# Reading an antibody interface on a chemotaxis protein, one substitution at a time

The target sequence comes from a Halomonas methyl-accepting chemotaxis protein: MDDKMSKVDEASQKISALVASIDGIASQTNLLSLNAAIEAARAGEAGRGFAVVAQEVRRLAESSSNAARKVSSSVEITRSLLGELKETLKHLAEKK

The starting binder is an antibody Fv with heavy and light variable domains: VH: QVQLVQSGAEVKKPGSSVKVSCKASGYTFTKYNISWVRQAPGQGLEYLGIIVPASGRTNYNEKFKGRVTITADKSTSTAYMELSSLRSEDTAVYYCARDDVTGSLTGRGIDVWGQGTMVTVSS VL: DVVMTQSPLSLPVTLGQPASISCRSSQSLVDNFGITLLYWFQQRPGQSPRRLIYEASNRASGVPDRFSGSGSGTDFTLKISRVEAEDVGVYYCMQDNHFPPTFGQGTKLEIK

In silico complex, binder last:
């Protein structure tokens, strides 16, 4: 019992770390896309095509960051519930 | 049943802070998120931020320039929203709302709202 | 921020007649998992908002079946098949595909 619950907790921690990494990548992509849009604007007419692409990449980065935040919320709730289950099982075992 | 009960109305001077409480009952507090939304008199709805009570993680609407702080106390099943550097345009009813994320990566969104807390900012 | 535009902003309706409210978003509300993150809320006079529809078309628990939601992408509609006196209030659409969530301006439904 405890071994299986420990493995689930470990996997949940790894998923949380991966989602945090994805959010970080999305934030960096957003910043790079903003900088690309600024440089495209400085290029005037020559940069218009790049400006459009930069804006679309930025929107995708924002959407990905939002999805990552929602997944993080679900994982954090799952880990909290797992902790409560572990304490309940420990208490019941001690009463025996 | 599921209920969010907020603290009472407040009258504040510009430049001060307000902290609104939101007491949850009828459900497992750490199973859901809490969002905060405000409504200026005769106006629409504006989102402030969200907390994950299970972990304490928050996300804030950038519009408030770091003036908003949301916290949760698991032991009392209570969320708090603090808004600092108050301006007259912050006069509004402030709502807490439960965010239903069970069984889905995106969840079912805001489902239960508190009764609202009127905050009036005037000199 | 994603702009949510409702029409009409004022909707006088005769009891028993249908009502239709439009909501348009400035960006797609379909997320990376194919889910449409569009919500409808009802705010009766003097009350807190109440969820009617989630994910564009799913009725929330306890919401009468005369309410229905439809649409995809950027264009959405809330319909009330037969308006009742208790339906008076302001209706808001909300998106949650892009942070922060944003609301439409509201549509005030009145009985004429």
């Amino acid at each position: 019992m405890d071994d299986k619950m420990s493995k689930v907790d470990e996997a949940s921690q790894k998923i949380s770390a991966l989602v945090a990494s994805i959010d970080g990548i999305a934030s960096q992509t957003n910043l790079l896309s903003l900088n690309a849009a600024i440089e495209a604007a400085r290029a005037g007419e020559a940069g218009r095509g790049f400006a459009v692409v930069a804006q679309e990449v930025r929107r995708l980065a924002e959407s990905s960051s939002n999805a990552a935040r929602k997944v993080s919320s679900s994982v954090e709730i799952t880990r909290s519930l797992l902790g409560e289950l572990k304490e309940t099982l420990k208490h019941l075992a001690e009463k025996k | 049943q599921v209920q969010l009960v907020q603290s009472g109305a407040e009258v504040k001077k510009p430049g001060s802070s307000v902290k609104v409480s939101c007491k949850a009952s009828g459900y497992t507090f750490t199973k859901y998120n809490i969002s905060w939304v405000r409504q200026a008199p005769g106006q629409g709805l504006e989102y402030l931020g969200i907390i994950v009570p299970a972990s304490g993680r928050t996300n804030y609407n950038e519009k408030f320039k770091g003036r908003v702080t949301i916290t949760a106390d698991k032991s009392t099943s209570t969320a708090y929203m603090e808004l600092s550097s108050l301006r007259s345009e912050d006069t509004a009813v402030y709502y807490c709302a439960r965010d239903d994320v069970t069984g889905s990566l995106t969840g079912r969104g805001i489902d239960v709202w508190g009764q609202g807390t009127m905050v009036t900012v005037s000199s | 921020d994603v702009v949510m535009t409702q029409s009409p902003l004022s909707l006088p309706v005769t009891l028993g007649q249908p009502a239709s409210i439009s909501c348009r978003s400035s960006q797609s509300l379909v997320d990376n998992f194919g889910i449409t993150l569009l919500y409808w809320f009802q705010q009766r006079p003097g009350q807190s908002p109440r969820r009617l529809i989630y994910e564009a078309s799913n009725r929330a628990s306890g919401v009468p079946d005369r309410f229905s939601g439809s649409g995809s992408g950027t264009d959405f509609t809330l319909k009330i098949s037969r308006v009742e006196a208790e339906d008076v209030g302001v209706y808001y659409c909300m998106q949650d595909n892009h942070f922060p969530p944003t609301f439409g301006q509201g549509t005030k439904l009145e009985i004429k």

The site is a helical stretch of the target from Arg59 to Glu84. It mixes charged residues such as Arg69, Lys70 and Glu76 with several serines and the hydrophobic Ile77 and Leu81. Binder residues are labelled heavy or light, and numbering is sequential along each chain.

All structures and outcomes here are computed from models of the interface, not measured.

## 1. Heavy Ala54Ser

Our calculations indicate that heavy Ala54Ser disfavors complex formation relative to the starting design. The substitution adds a hydroxyl in CDR-H2, but neither antibody can be placed reliably on the target, so contacts cannot explain the loss. The start remains the working design.

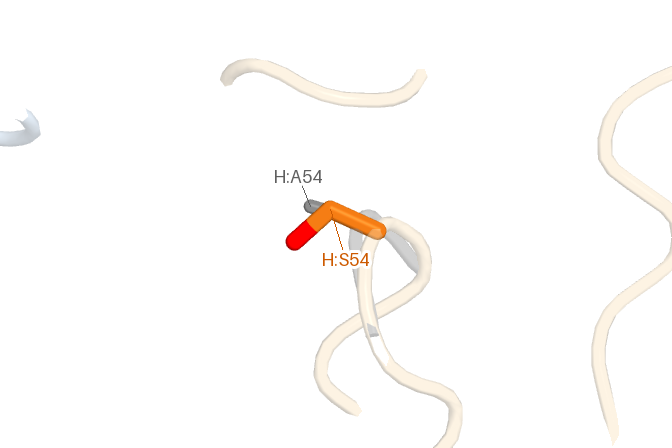
Heavy Ala54Ser with the old binder laid onto the new pose, old side chain gray and new orange; target residues, blue in close-ups, are too distant to appear here. These views use one predicted model apiece and draw its polar contacts as dashes; the text goes by what most predictions agree on, which may be fewer bonds.

## 2. Heavy Ser55Thr

Predicted binding deteriorates after heavy Ser55Thr. Threonine keeps the hydroxyl at this CDR-H2 position and adds a methyl branch. With the docking uncertain before and after, the cause stays open, and serine is kept.

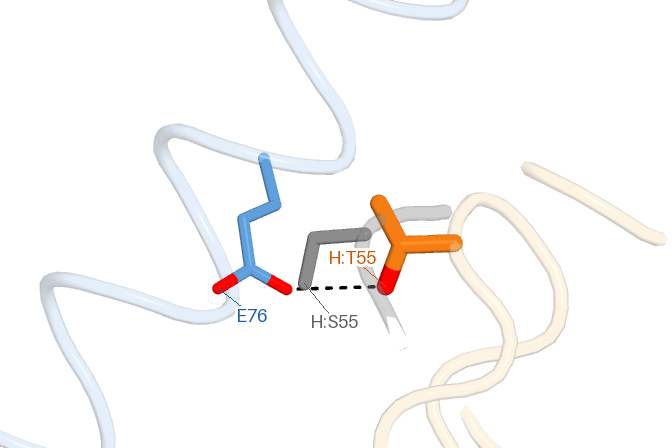
Heavy Ser55Thr beside target Glu76.

## 3. Heavy Asn33Glu

The mutant bearing heavy Asn33Glu is predicted to stick to the target far better than the working design. The antibody now takes a defined position, with the CDR-H1 glutamate hydrogen bonding to target Ser73. Glutamate is longer than asparagine and a strong acceptor, which may let it reach and hold that hydroxyl. This mutant becomes the working design.

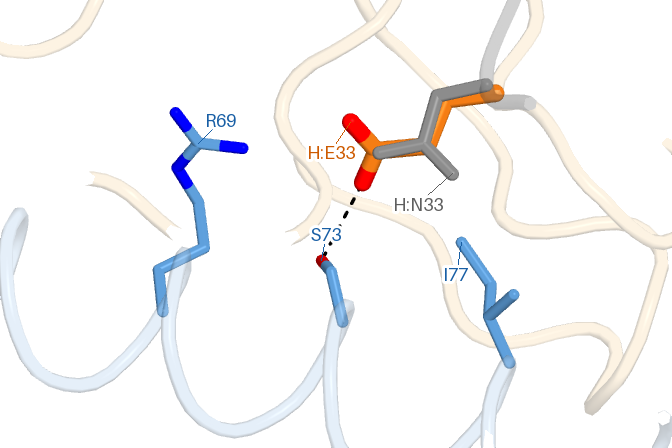
Heavy Asn33Glu with target Arg69, Ser73 and Ile77.

## 4. Heavy Asn59Val

For heavy Asn59Val, the computed strength of binding stays about the same. Both side chains rest against target Arg69, suggesting that this CDR-H2 contact does not depend on the amide. The working design keeps asparagine.

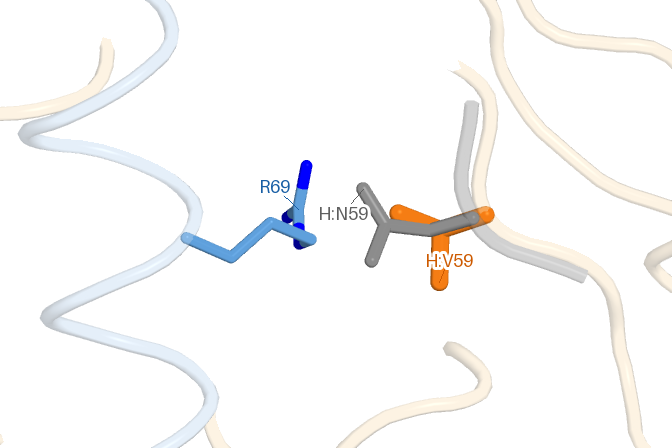
Heavy Asn59Val next to target Arg69.

## 5. Heavy Arg57Lys

The calculations indicate that heavy Arg57Lys makes the complex less favorable. The CDR-H2 arginine hydrogen bonds to target Ser73 and the backbone of Arg69, and lies against Glu76 in a salt bridge. Lysine trades these for a hydrogen bond to target Ser72. It keeps the charge but apparently cannot replace the broad guanidinium group, so arginine stays.

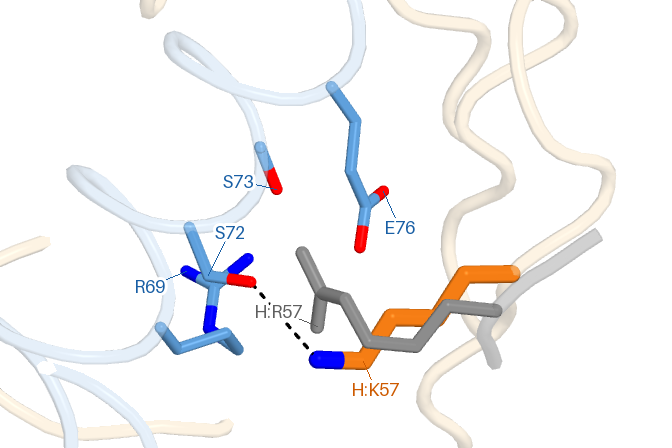
Heavy Arg57Lys among target Arg69, Ser72, Ser73 and Glu76.

## 6. Light Asp96Tyr

Modelled binding deteriorates sharply after light Asp96Tyr. The CDR-L3 aspartate holds target Lys70 through a salt bridge and a backbone hydrogen bond, whereas the mutant has no dependable placement. Lost charge, added bulk or both could be responsible, and the substitution is dropped.

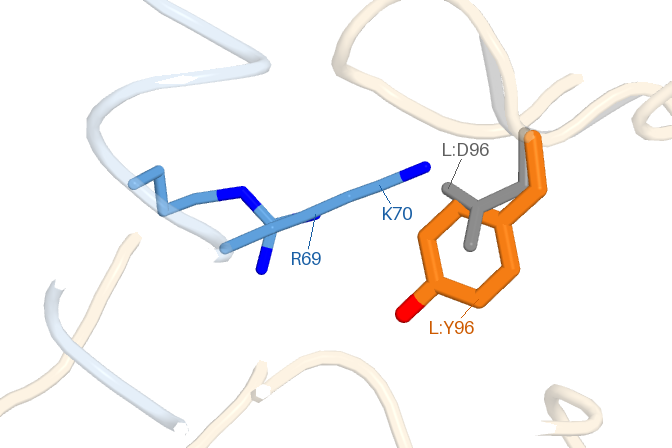
Light Asp96Tyr laid onto the earlier design's pose, with target Arg69 and Lys70.

## 7. Light Asp96Ala

With light Asp96Ala, the binder is expected to hold the target far more weakly than the working design does. Alanine cannot form the salt bridge to target Lys70, and the docking again becomes uncertain. Since small and large replacements both suffer, the missing carboxylate is the likelier shared cause. Aspartate is retained.

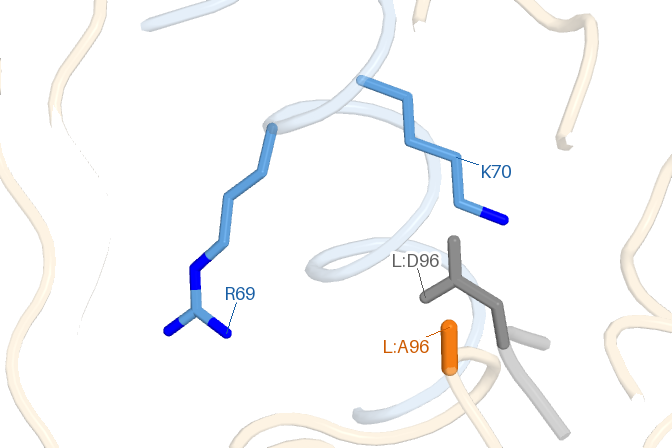
Light Asp96Ala near target Arg69 and Lys70.

## 8. Heavy Glu33Thr

For heavy Glu33Thr, predicted binding strength shrinks. The hydrogen bond to target Ser73 disappears, and threonine only grazes target Ile77. A new contact between heavy Leu105 and target Val71 does not make up the difference. Threonine, like the original asparagine, is shorter and uncharged, and probably less able to engage Ser73. Glutamate stays.

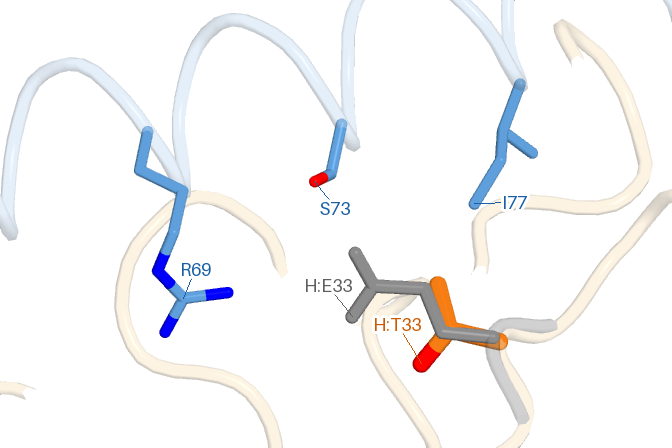
Heavy Glu33Thr with target Arg69, Ser73 and Ile77.

## 9. Heavy Val52Glu

By our calculations, heavy Val52Glu strongly disfavors complex formation. Valine in CDR-H2 sits against target Ser73, while the mutant finds no clear binding arrangement. A carboxylate here may be costly to bury, or may be repelled by heavy Glu33 and target Glu76. Valine is kept.

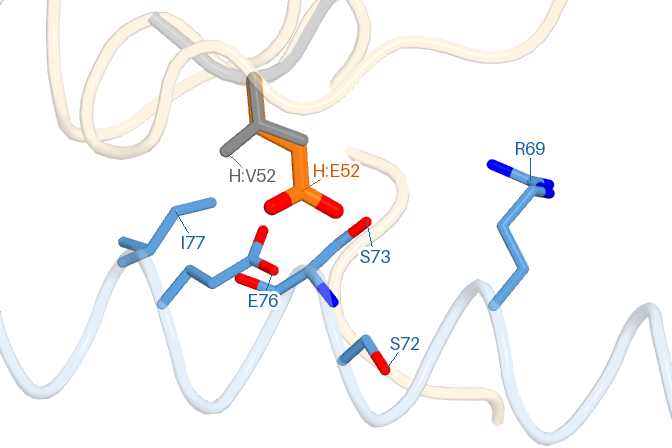
Heavy Val52Glu laid onto the earlier design's pose, with target Arg69, Ser72, Ser73, Glu76 and Ile77.

## 10. Light Leu37Val

Predicted binding improves after light Leu37Val. Either residue at this CDR-L1 position only brushes target Lys70, so the contacts do not explain the gain. The substitution joins heavy Asn33Glu in the working design.

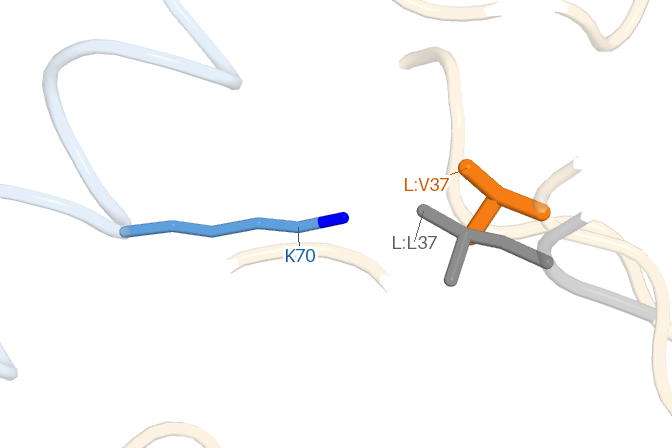
Light Leu37Val beside target Lys70.

## 11. Heavy Thr30Ser

The mutant carrying heavy Thr30Ser is predicted to stick about as well as the working design. Serine preserves the hydrogen bond from CDR-H1 to target Glu84, so threonine's methyl group seems to add little. The substitution is not carried forward.

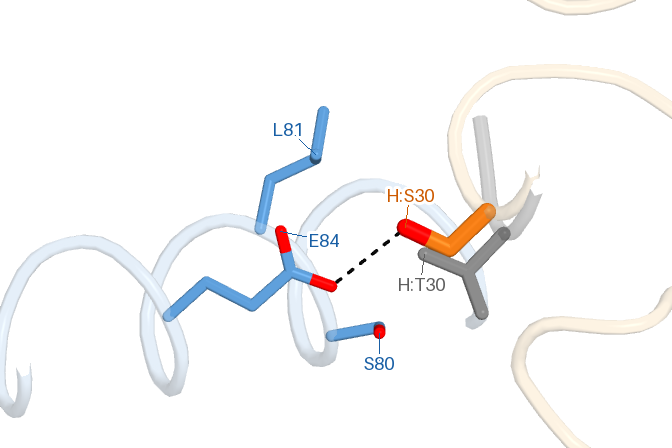
Heavy Thr30Ser with target Ser80, Leu81 and Glu84.

## 12. Heavy Arg57Lys

When heavy Arg57Lys is made with light Val37 in place, computed binding strength falls. Lysine now touches target Glu76 as well as hydrogen bonding to Ser72, but it still lacks arginine's salt bridge and its bonds to target Ser73 and the Arg69 backbone. The repeat supports the value of that network, and arginine remains.

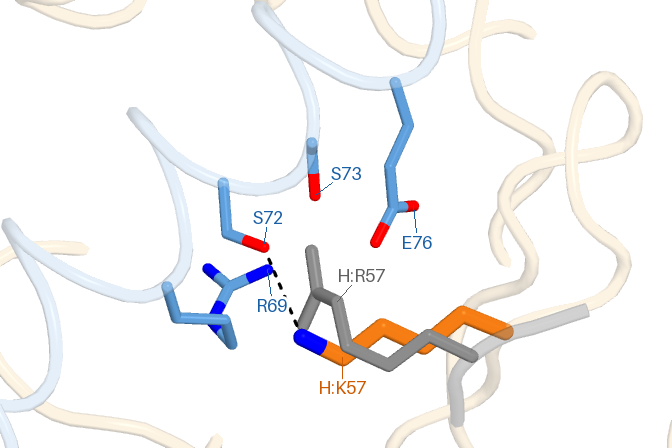
Heavy Arg57Lys facing target Arg69, Ser72, Ser73 and Glu76.

## 13. Light Asn32Pro

Our calculations indicate that light Asn32Pro favors complex formation. The CDR-L1 asparagine's hydrogen bond to target Ser63 gives way to a proline ring nestled against Ser63 and Ser64. Elsewhere, heavy Thr102 meets target Ile77, heavy Thr106 gains a backbone hydrogen bond to target Lys70, and light His98 contacts target Arg59. Proline restricts the backbone, which may shape the loop so that both chains seat better. The working design takes on this substitution.

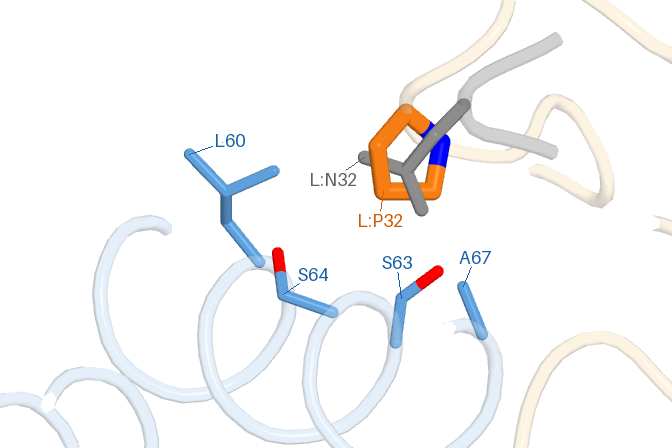
Light Asn32Pro with target Leu60, Ser63, Ser64 and Ala67.

## 14. Heavy Thr102Phe

Modelled binding remains comparable after heavy Thr102Phe. The CDR-H3 threonine contacts target Ile77, and phenylalanine extends that contact to Thr78 and Leu81. The ring suits this largely hydrophobic patch, yet covering more of it brings no clear benefit. Threonine is kept.

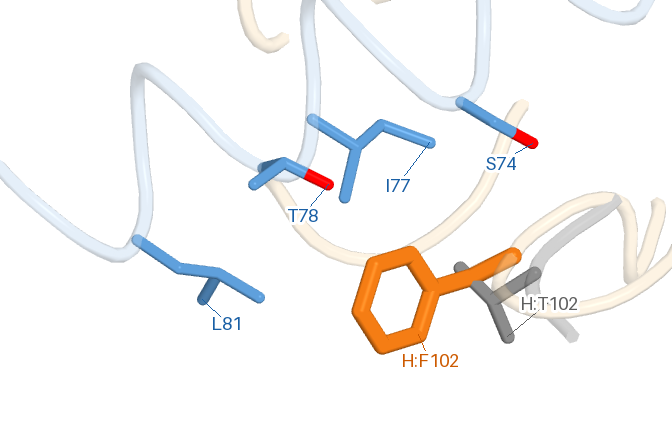
Heavy Thr102Phe with target Ser74, Ile77, Thr78 and Leu81.

## 15. Heavy Thr30Ser

With light Pro32 now present, the heavy Thr30Ser mutant is expected to hold the target about as well as the working design. The hydrogen bond to target Glu84 survives. Heavy Glu33 loses its close packing against target Ser73, at no evident cost. Threonine stays in place.

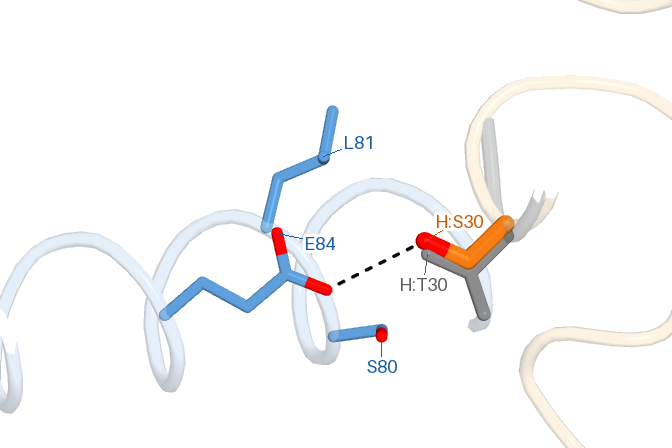
Heavy Thr30Ser near target Ser80, Leu81 and Glu84.

## 16. Heavy Thr30Val

For heavy Thr30Val, the predicted strength of binding persists. Valine resembles threonine in shape but has no hydroxyl, so the bond to target Glu84 is replaced by glancing contacts with Ile77, Ser80, Leu81 and Glu84. That hydrogen bond appears dispensable, perhaps because water competes for it at the edge of the site. The working design is unchanged.

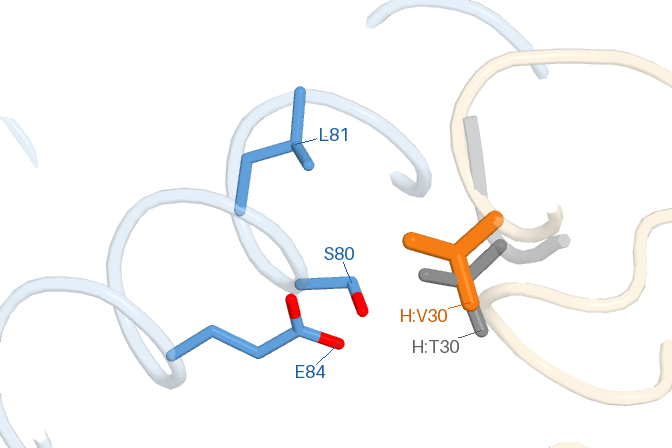
Heavy Thr30Val alongside target Ser80, Leu81 and Glu84.

## 17. Light Pro32Glu

The calculations indicate that light Pro32Glu makes the complex far less favorable. Proline fits against target Ser63 and Ser64, but the glutamate mutant cannot be docked with confidence. Asparagine allowed a defined complex, so losing the ring is probably only part of the cause; glutamate's length and charge may also fit poorly. Proline is retained.

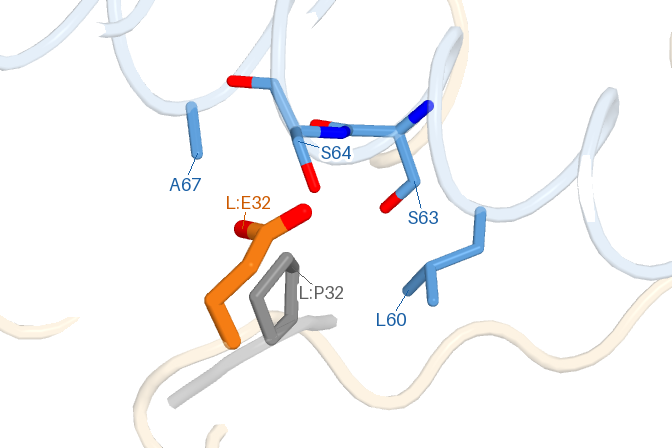
Light Pro32Glu laid onto the earlier design's pose, with target Leu60, Ser63, Ser64 and Ala67.

## What this target wants from a binder

The best design of the series carries heavy Asn33Glu, light Leu37Val and light Asn32Pro: VH: QVQLVQSGAEVKKPGSSVKVSCKASGYTFTKYEISWVRQAPGQGLEYLGIIVPASGRTNYNEKFKGRVTITADKSTSTAYMELSSLRSEDTAVYYCARDDVTGSLTGRGIDVWGQGTMVTVSS VL: DVVMTQSPLSLPVTLGQPASISCRSSQSLVDPFGITVLYWFQQRPGQSPRRLIYEASNRASGVPDRFSGSGSGTDFTLKISRVEAEDVGVYYCMQDNHFPPTFGQGTKLEIK

It is predicted to bind far better than the start, although confidence in its modelled interface is moderate.

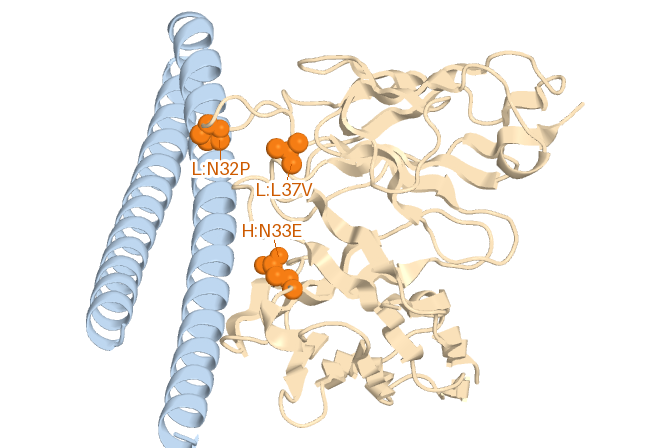
The final complex, with the target pale blue, the binder pale orange and side chains that differ from the start as orange spheres.

The predictions favor specific polar partners at the center of the site: glutamate at heavy 33 for target Ser73, aspartate at light 96 for target Lys70, and arginine at heavy 57 to span target Glu76, Ser73 and the Arg69 backbone. They disfavor the neutral alternatives tried for either acid, and lysine in place of the arginine.

Around that center, they favor compact side chains. Heavy Val52 lies against target Ser73 and light Pro32 against target Ser63 and Ser64, and glutamate is best avoided at both positions. Valine is preferred to leucine at light 37, for unclear reasons. In the final model, heavy Ala54 meets target Ile77 and heavy Ser55 hydrogen bonds to target Glu76. Slightly larger residues fare worse at both, though only the uncertain starting design was used to test them.

Heavy 30, 59 and 102 tolerate the alternatives tried, and extra hydrophobic coverage near target Leu81 earns no clear predicted gain. The models favor keeping the central charged side chains and giving them compact, uncharged neighbors that fit against the helix.